The target was a bacterial DUF6398 domain-containing protein, with this sequence: MKKNIVPKSMEEKYKEIISIINSFCIENLNGEYAKVCKELCAALSRKRPSPLIRGRSKTWACGIVHAIGTVNFLFDSTASPYIKASDLYEKFGVSNSTGSSKSKEIQEIMDMVPFDPEWTLPSRLFDNPFAWLVSIEGVTVDLREAPRELQELAFNEGVIPFIPDDRNMIEDKEKKAKGK

The starting design was a 70-residue minibinder: MNIETVYKQIKKAFEKFGLNVELEELDDDTYVFILGGEELTVDIDDFDSESQIFKDVLDKLIDIYIEYFN

A model of the two together, with the target as the first chain:
Amino acid sequence: MKKNIVPKSMEEKYKEIISIINSFCIENLNGEYAKVCKELCAALSRKRPSPLIRGRSKTWACGIVHAIGTVNFLFDSTASPYIKASDLYEKFGVSNSTGSSKSKEIQEIMDMVPFDPEWTLPSRLFDNPFAWLVSIEGVTVDLREAPRELQELAFNEGVIPFIPDDRNMIEDKEKKAKGK
Amino acid sequence: MNIETVYKQIKKAFEKFGLNVELEELDDDTYVFILGGEELTVDIDDFDSESQIFKDVLDKLIDIYIEYFN
Repeated sequence: MKKNIVPKSMEEKYKEIISIINSFCIENLNGEYAKVCKELCAALSRKRPSPLIRGRSKTWACGIVHAIGTVNFLFDSTASPYIKASDLYEKFGVSNSTGSSKSKEIQEIMDMVPFDPEWTLPSRLFDNPFAWLVSIEGVTVDLREAPRELQELAFNEGVIPFIPDDRNMIEDKEKKAKGK
Repeated sequence: MNIETVYKQIKKAFEKFGLNVELEELDDDTYVFILGGEELTVDIDDFDSESQIFKDVLDKLIDIYIEYFN
């Protein structure tokens, strides 16, 4: 997958960082966070020069999880999953200032913004309007409200991450199976 | 609850998409988000968290953008 491509020269550092990320996310968060955090780590490895070359892997792991968490409101007590930022830093064994500074550095390098659709967890994407707005002949359209044919075209072109109308397909398939 | 934090988040998110959002305070609990001259008034006492305010404001500003600037 293009999102997980890592240059050969960076493979060792990448594996070290994602090992720490995987361990944290399995214990404290979920597989969805692990997946997106690994994608961010891979993207950082592709920078020229890669910032990952210098610094401790646990500091990079902390910064990566913190950056993805910031985009997805991880640190808001009404979120699910939720963790305090101070608890995050403690679990990675880094100071508050070290963790927050690394996160800010990552967000600047990657031009990450709050609720950035590129770094929004798959489970939160449908409710992120920035993921579905496209310009068609100078008119902004929310593809969640568009005819299915347009949604399919946009998905096949790689403009949206999934077909919004398919969000309810699991329910429809379950109803069809029961009717048999 | 810190509306300035929410405003900074909103402003940064919209700037990436080429849109400028401004904030005005009407009173201690009432704020106005401004997009392209259109106004969205928010009473922060209606919400339990900064995340809830952010999501509500984001959704409504996007609706304003689609309705008035297409």

The site on the target included a loop stretch from Asp111 to Asp116, helical residues Pro129 and Phe130, and strand residues Leu133, Val139 and Thr140. On one flank lay another loop bearing Phe73, Asp76 and Thr78. The binder met this surface with two helices. Its first helix lay against the Asp111 loop and Phe130, while its second ran from Phe73 across Phe115 and Phe130 to Thr140. All structures and mutational effects described here came from computation, and none was measured in an experiment.

Trial 1 made the mutation D59K in the binder's second helix, where Asp59 only grazed the target's Asp127 and Pro129. The variant was predicted to bind better and became the best design so far. Lys59 formed no lasting contact with the target, so any benefit was probably electrostatic: a negative charge near Asp127 had been replaced by a positive one. The binder's Lys55 also no longer sat close to the target's Arg124, which may have relieved a second repulsion.

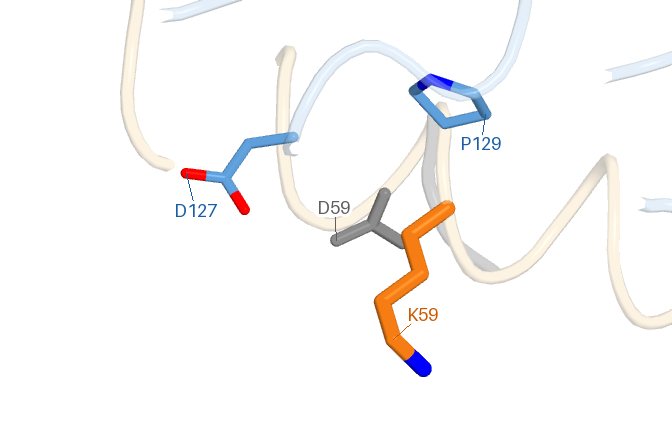
D59K beside the target's Asp127 and Pro129, with the old side chain in gray, the new one in orange and target residues in blue. Here and below, any dashes link polar atoms that lie close in one sampled model; the description keeps to bonds found in a majority of the models.

Trial 2 introduced Q9E in the first helix, where the binder's Gln9 rested against the target's Pro114. Predicted affinity was much lower, and the mutation was dropped. The complex could not be modelled with confidence, leaving no new contacts to interpret. Glutamate has nearly the shape of glutamine, however, which points to its charge, perhaps unwelcome beside a target loop that already carries Asp111 and Asp116.

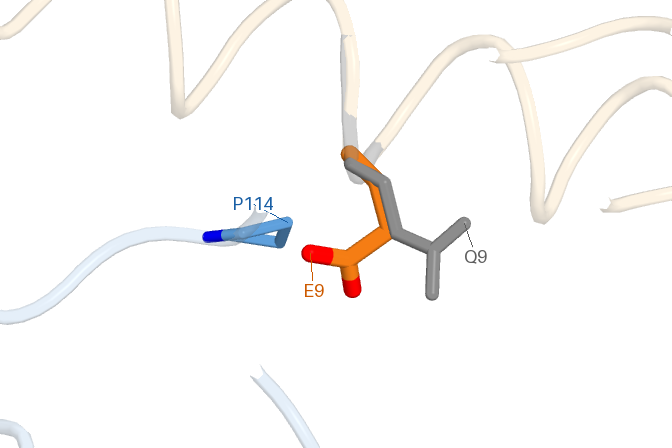
Q9E shown with the target's Pro114.

Trial 3 tested F54L. The ring of Phe54, in the binder's second helix, lay against the target's Phe73, Pro114 and Phe115. This variant was predicted to bind worse and was set aside. Leu54 still reached Phe73 and Pro114 but not Phe115. Contacts shifted elsewhere too: the binder's Ser49 lost its hydrogen bond to Thr78 and its Lys12 left Pro114, while new contacts formed with the target's Phe75, Asp76 and Val113. Leucine is hydrophobic, but it apparently could not span this aromatic patch as a broad, flat ring did.

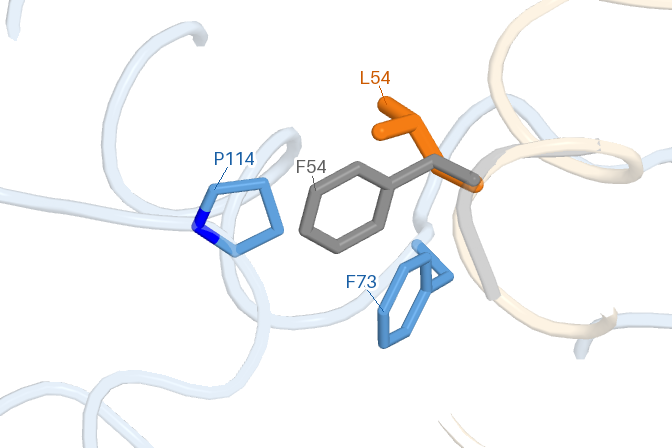
F54L with the target's Phe73 and Pro114, the old binder superimposed on the new pose.

Trial 4 made the mutation A13M in the first helix, where the methyl group of Ala13 touched the target's Phe130. The change was predicted to be severely damaging and was not kept. No reliable binding arrangement emerged. One plausible explanation is that the helix approached the target too closely here to accommodate a long side chain, even a flexible one.

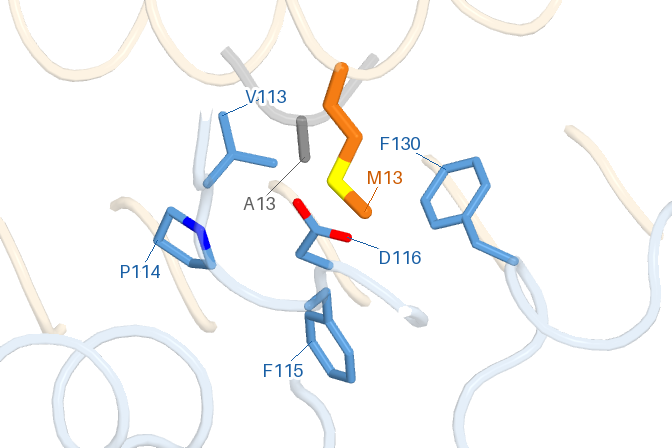
A13M with the target's Val113 to Asp116 and Phe130.

Trial 5 tried A13L, again replacing the alanine that faced the target's Phe130. This variant was predicted to bind far more weakly, so Ala13 stayed. Leu13 touched Val113 and Phe115 as well as Phe130, and the binder's Lys12 gained a salt bridge to Asp111. However, Lys12 lost contact with Pro114, the binder's Lys16 lost Val113, and the hydrogen bond from its Ser49 to Thr78 disappeared. The extra bulk seems to have nudged the binder out of position, a reminder that a side chain can gain neighbors while the overall fit suffers.

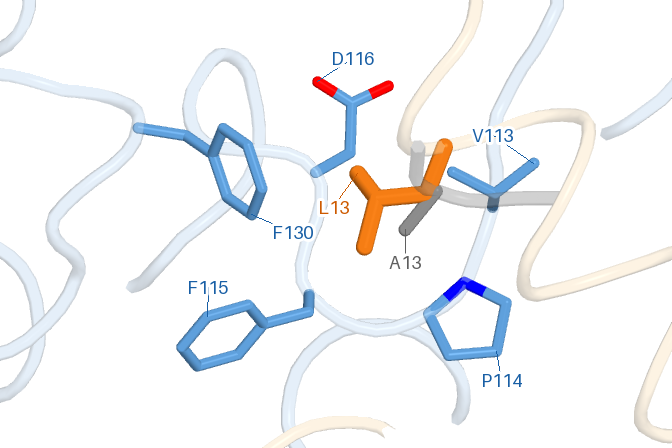
A13L with the target's Val113 to Asp116 and Phe130.

Trial 6 combined Q9G and A13Q, altering the binder residues that contacted the target's Pro114 and Phe130, respectively. The pair was expected to reduce affinity sharply and was discarded. Gly9 hardly reached Pro114, and the binder's Lys12 lost its contact there as well. Gln13 kept Phe130 and hydrogen-bonded to the backbone of Pro114 and Phe115, while the binder's Lys55 picked up Phe115. Glycine tends to destabilize helices, and glutamine was another large replacement for Ala13, so either mutation or both could have been responsible.

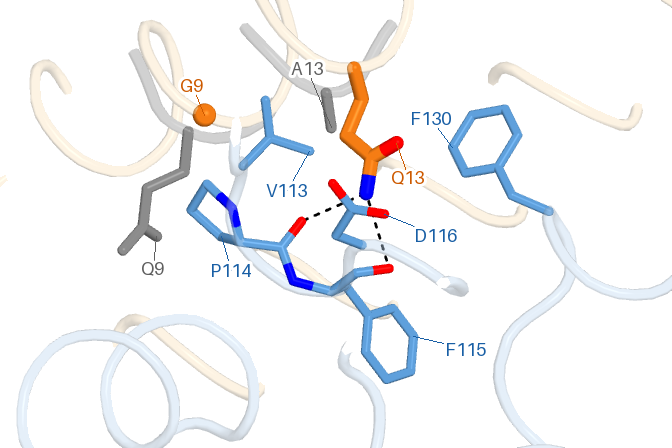
A13Q, made together with Q9G, shown with the target's Val113 to Asp116 and Phe130.

Trial 7 paired Q9S with Q52E. The binder's Gln9 lay against the target's Pro114, whereas Gln52, in the second helix, had no persistent partner on the target. The double mutant was predicted to bind much worse and was not carried forward. Its placement on the target was too uncertain to read contacts from. Serine may have been too short to cover Pro114, or Glu52 may have been repelled by the acidic Asp76 region, but the trial could not separate these possibilities.

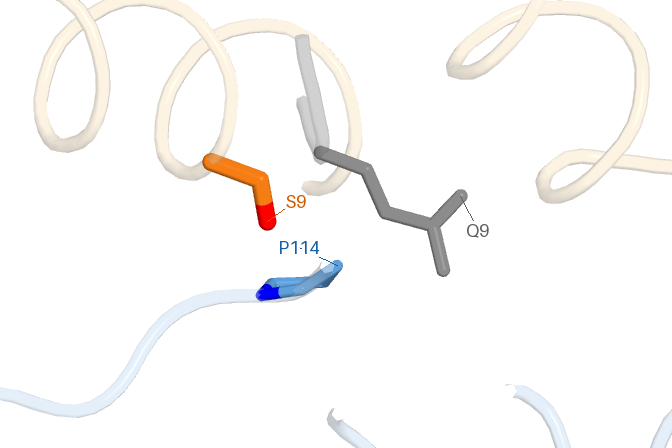
Q9S shown with the target's Pro114.

Trial 8 introduced L58V in the middle of the second helix, where Leu58 contacted the target's Phe115, Pro129 and Phe130. The mutation was expected to enhance affinity, and it joined D59K in the best design so far. Val58 retained both phenylalanines and gave up Pro129. The contacts alone did not explain the gain, though a shorter hydrophobic side chain may have fitted against the rings with less crowding.

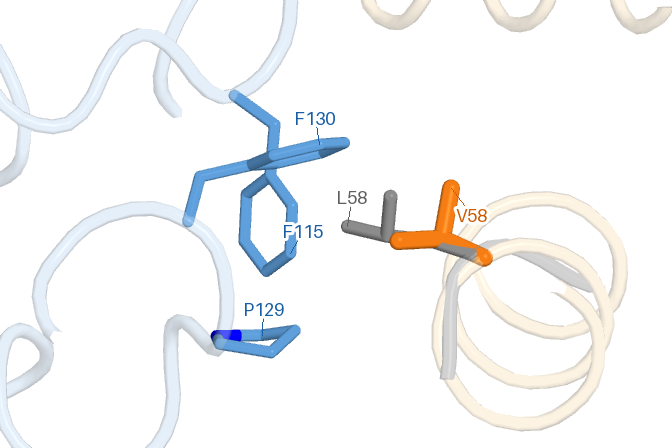
L58V with the target's Phe115, Pro129 and Phe130.

Trial 9 made Q9E in the design that now carried Val58, with Gln9 still lying against the target's Pro114. Predicted affinity was lower, though by less than in trial 2, and glutamine was retained. This time the complex could be interpreted: Glu9 kept the Pro114 contact, and the binder's Lys55 again came near the like-charged Arg124 of the target. A loss despite preserved contact with Pro114 supported the inference that negative charge was a poor match at position 9.

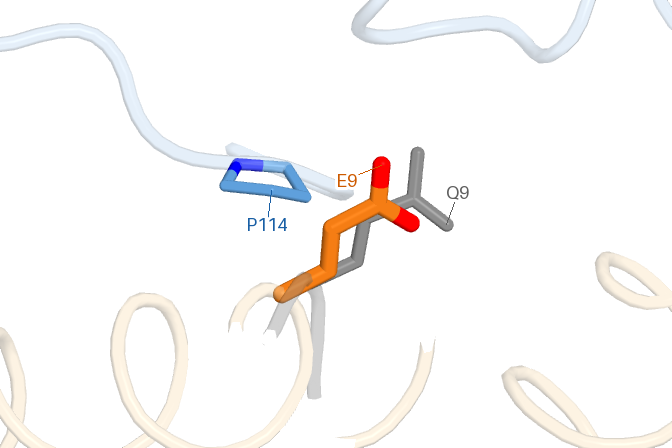
Q9E in the Val58 design, shown with the target's Pro114.

Trial 10 brought together K12W and V58R. The binder's Lys12 lay along the target's Val113 and Pro114, and its Val58 sat against Phe115 and Phe130. The combination was predicted to be highly damaging and was abandoned. It yielded no trustworthy model of the complex. Arginine would have put a long, charged group into a hydrophobic patch, and tryptophan would have added bulk while removing a positive charge beside an acidic loop. Neither was tested alone, so the cause remained open.

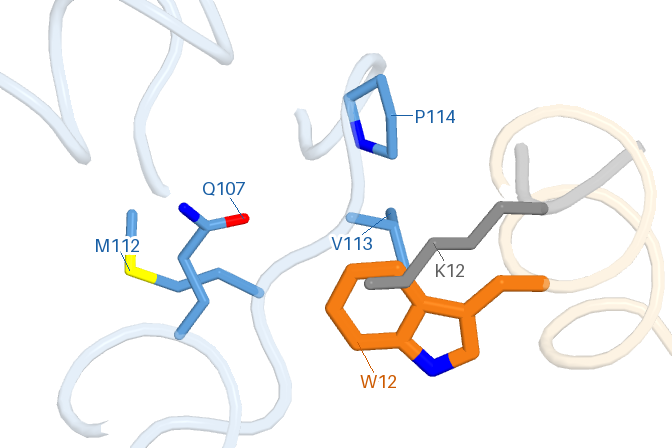
K12W with the target's Gln107, Met112, Val113 and Pro114.

Trial 11 tested K55N in the second helix, where Lys55 leaned on the target's Phe73. The variant was predicted to bind much more weakly, and the lysine was kept. Asn55 made only glancing contact with Phe73 and Phe115, and a new hydrogen bond from the binder's Ser51 to Thr78 did not compensate. The long hydrocarbon portion of lysine can cover an aromatic ring while leaving the charged tip exposed to water. Asparagine was probably too short and polar for that role, and it is also less suited to a helix.

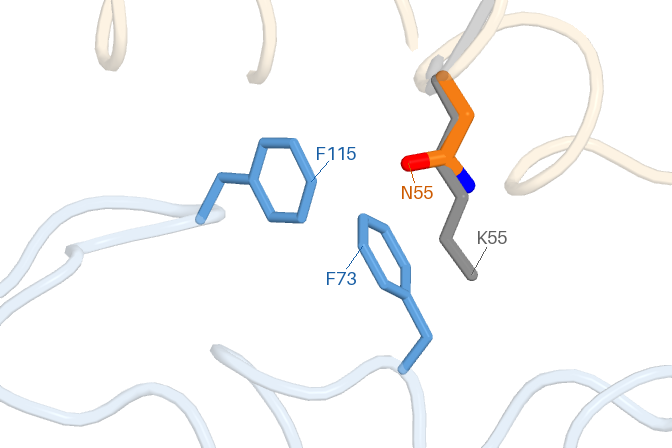
K55N with the target's Phe73 and Phe115.

Trial 12 made the mutation F17N in the first helix, where Phe17 met the target's Phe130. It was predicted to be tolerated, with essentially no change in affinity, and the best design so far kept its phenylalanine. Asn17 still touched Phe130. An aromatic ring thus seemed dispensable here, perhaps because the binder's Ala13, Phe14, Val58 and Ile62 also surrounded that target residue.

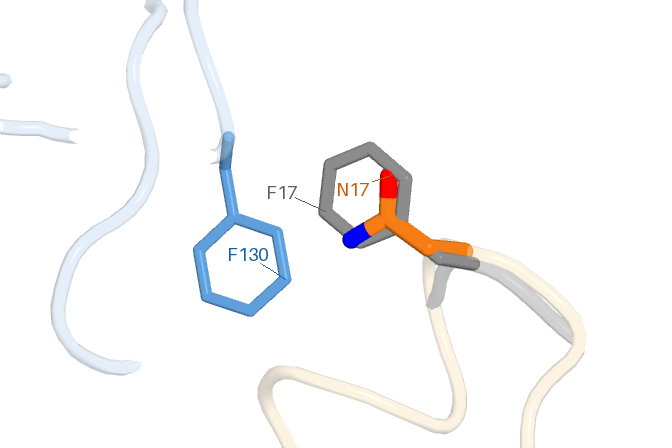
F17N shown with the target's Phe130.

Trial 13 combined E50D and I62V in the second helix. Glu50 only brushed the target's Asp76, while Ile62 contacted Pro129, Phe130 and Leu133. Predicted affinity was about the same, and neither mutation was adopted. Asp50 remained at the fringe of Asp76, and Val62 kept Pro129 and Leu133 but lost Phe130. Both substitutions preserved the chemistry of the original residue, which may explain the neutral result, although opposing effects could have cancelled.

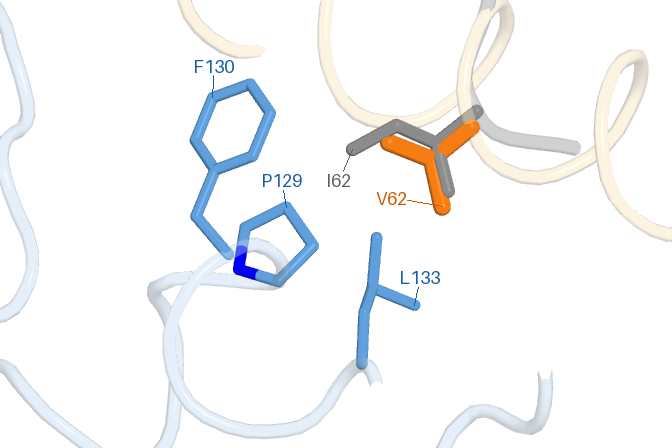
I62V with the target's Pro129, Phe130 and Leu133.

Trial 14 paired E50P with I66L, at opposite ends of the second helix. Glu50 lay at the edge of the target's Asp76, and Ile66 made only faint contact with Leu133, Thr140 and Asp142. The variant was predicted to bind more tightly, and both mutations entered the best design so far. Leu66 settled against Leu133 and Thr140, suggesting that its different branching reached this surface better. Pro50 still scarcely touched Asp76, but it removed a negative charge near that aspartate, and proline is often comfortable at the start of a helix. The gain could not be assigned to either mutation alone.

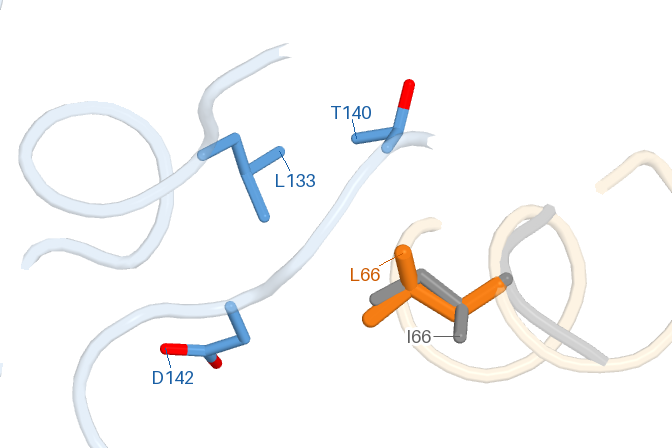
I66L with the target's Leu133, Thr140 and Asp142.

Trial 15 introduced Q9N, shortening the binder side chain that rested on the target's Pro114. The variant was predicted to bind about equally well, so Gln9 remained. Asn9 preserved the contact with Pro114. Taken with the glutamate trials, this suggested that an uncharged amide mattered more here than its exact length.

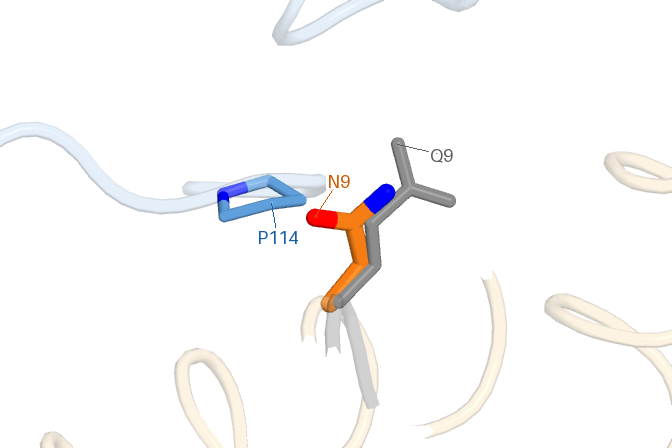
Q9N shown with the target's Pro114.

Trial 16 tested L66F, replacing the binder leucine that lay against the target's Leu133 and Thr140. The mutation was expected to reduce affinity greatly and was rejected. Phe66 kept those neighbors and extended to Val141 and Asp142, but the binder's Asn70 lost contact with Val139, and its Phe17 lost a contact it had by then formed with Leu133. The ring was probably too large, displacing neighboring parts of the binder and bringing a nonpolar surface up against a charged aspartate.

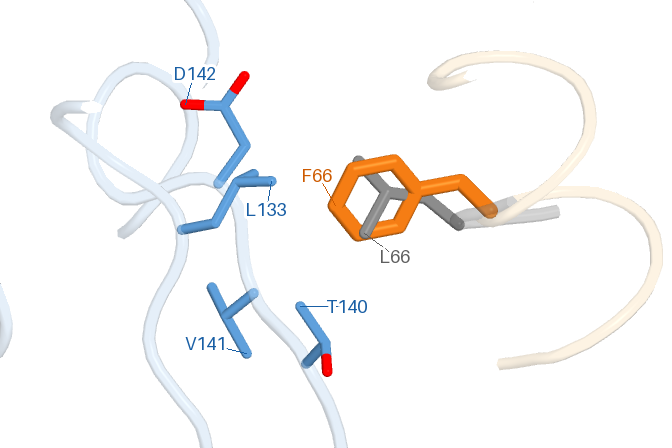
L66F with the target's Leu133, Thr140, Val141 and Asp142.

Trial 17 made the mutation S49K in the loop just before the second helix. The binder's Ser49 touched the target's Thr78 and hydrogen-bonded to both it and Asp76. Predicted affinity was far lower, and the serine stayed. Lys49 formed a hydrogen bond to the target's Ser77 in place of the original ones, and the backbone of the binder's Ser51 lost its hydrogen bond to Asp76. Although a positive charge might seem attractive near an aspartate, this spot apparently depended on the short-range geometry of a small hydroxyl side chain.

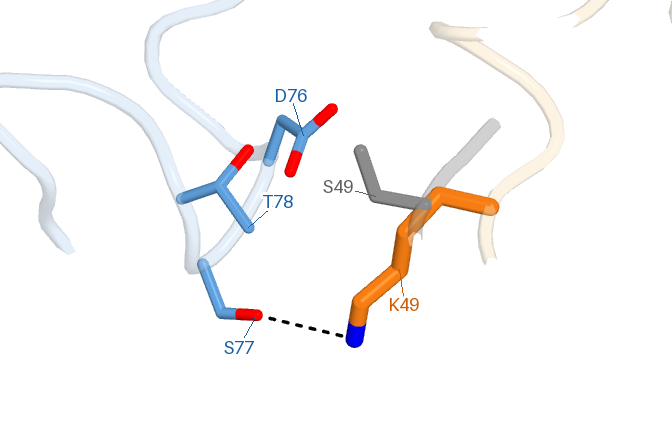
S49K with the target's Asp76, Ser77 and Thr78.

The best design overall was the one from trial 14, carrying E50P, L58V, D59K and I66L. Its interface was modelled with confidence, and it was predicted to bind far better than the starting design.

Its sequence was: MNIETVYKQIKKAFEKFGLNVELEELDDDTYVFILGGEELTVDIDDFDSPSQIFKDVVKKLIDIYLEYFN

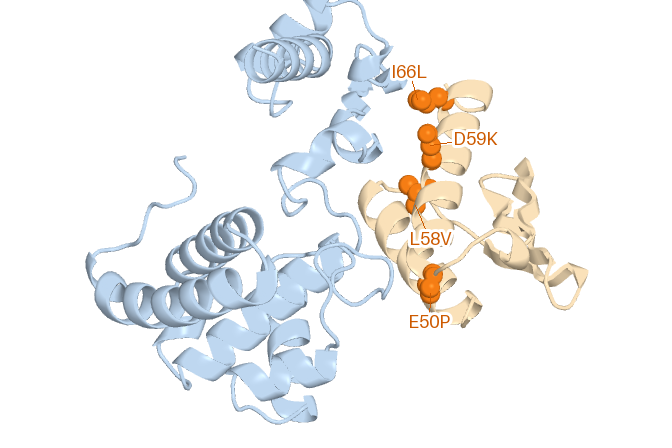
The whole final complex, with the target in pale blue, the binder in pale orange and the side chains that differ from the start as orange spheres.

For this target, the predictions favored a closely fitted hydrophobic center. On the binder, that meant an aromatic Phe54 spanning the target's Phe73, Pro114 and Phe115, a compact Val58 against Phe115 and Phe130, and a very small Ala13 beside Phe130. They also favored the long side chain of Lys55 over Phe73, and medium-sized aliphatic residues at positions 62 and 66 toward Leu133. Position 17 was more forgiving, accepting asparagine in place of phenylalanine.

Around that center, the predictions favored Ser49 for hydrogen bonding to the target's Asp76 and Thr78, a neutral amide at position 9 against Pro114, and lysine over aspartate at position 59 near Asp127. Proline at position 50 was favored in combination with Leu66. The modelled interface also retained the binder's Ser51 bonding to Asp76, its Lys16 pairing with Asp116 and its Asn70 bonding to the Thr140 backbone, though these residues were never varied. The changes to avoid, by these predictions, were negative charge at position 9, larger side chains at position 13, an aromatic ring at 66, shortening the side chains at 54 or 55, and replacing the small hydroxyl at 49 with a long, charged group.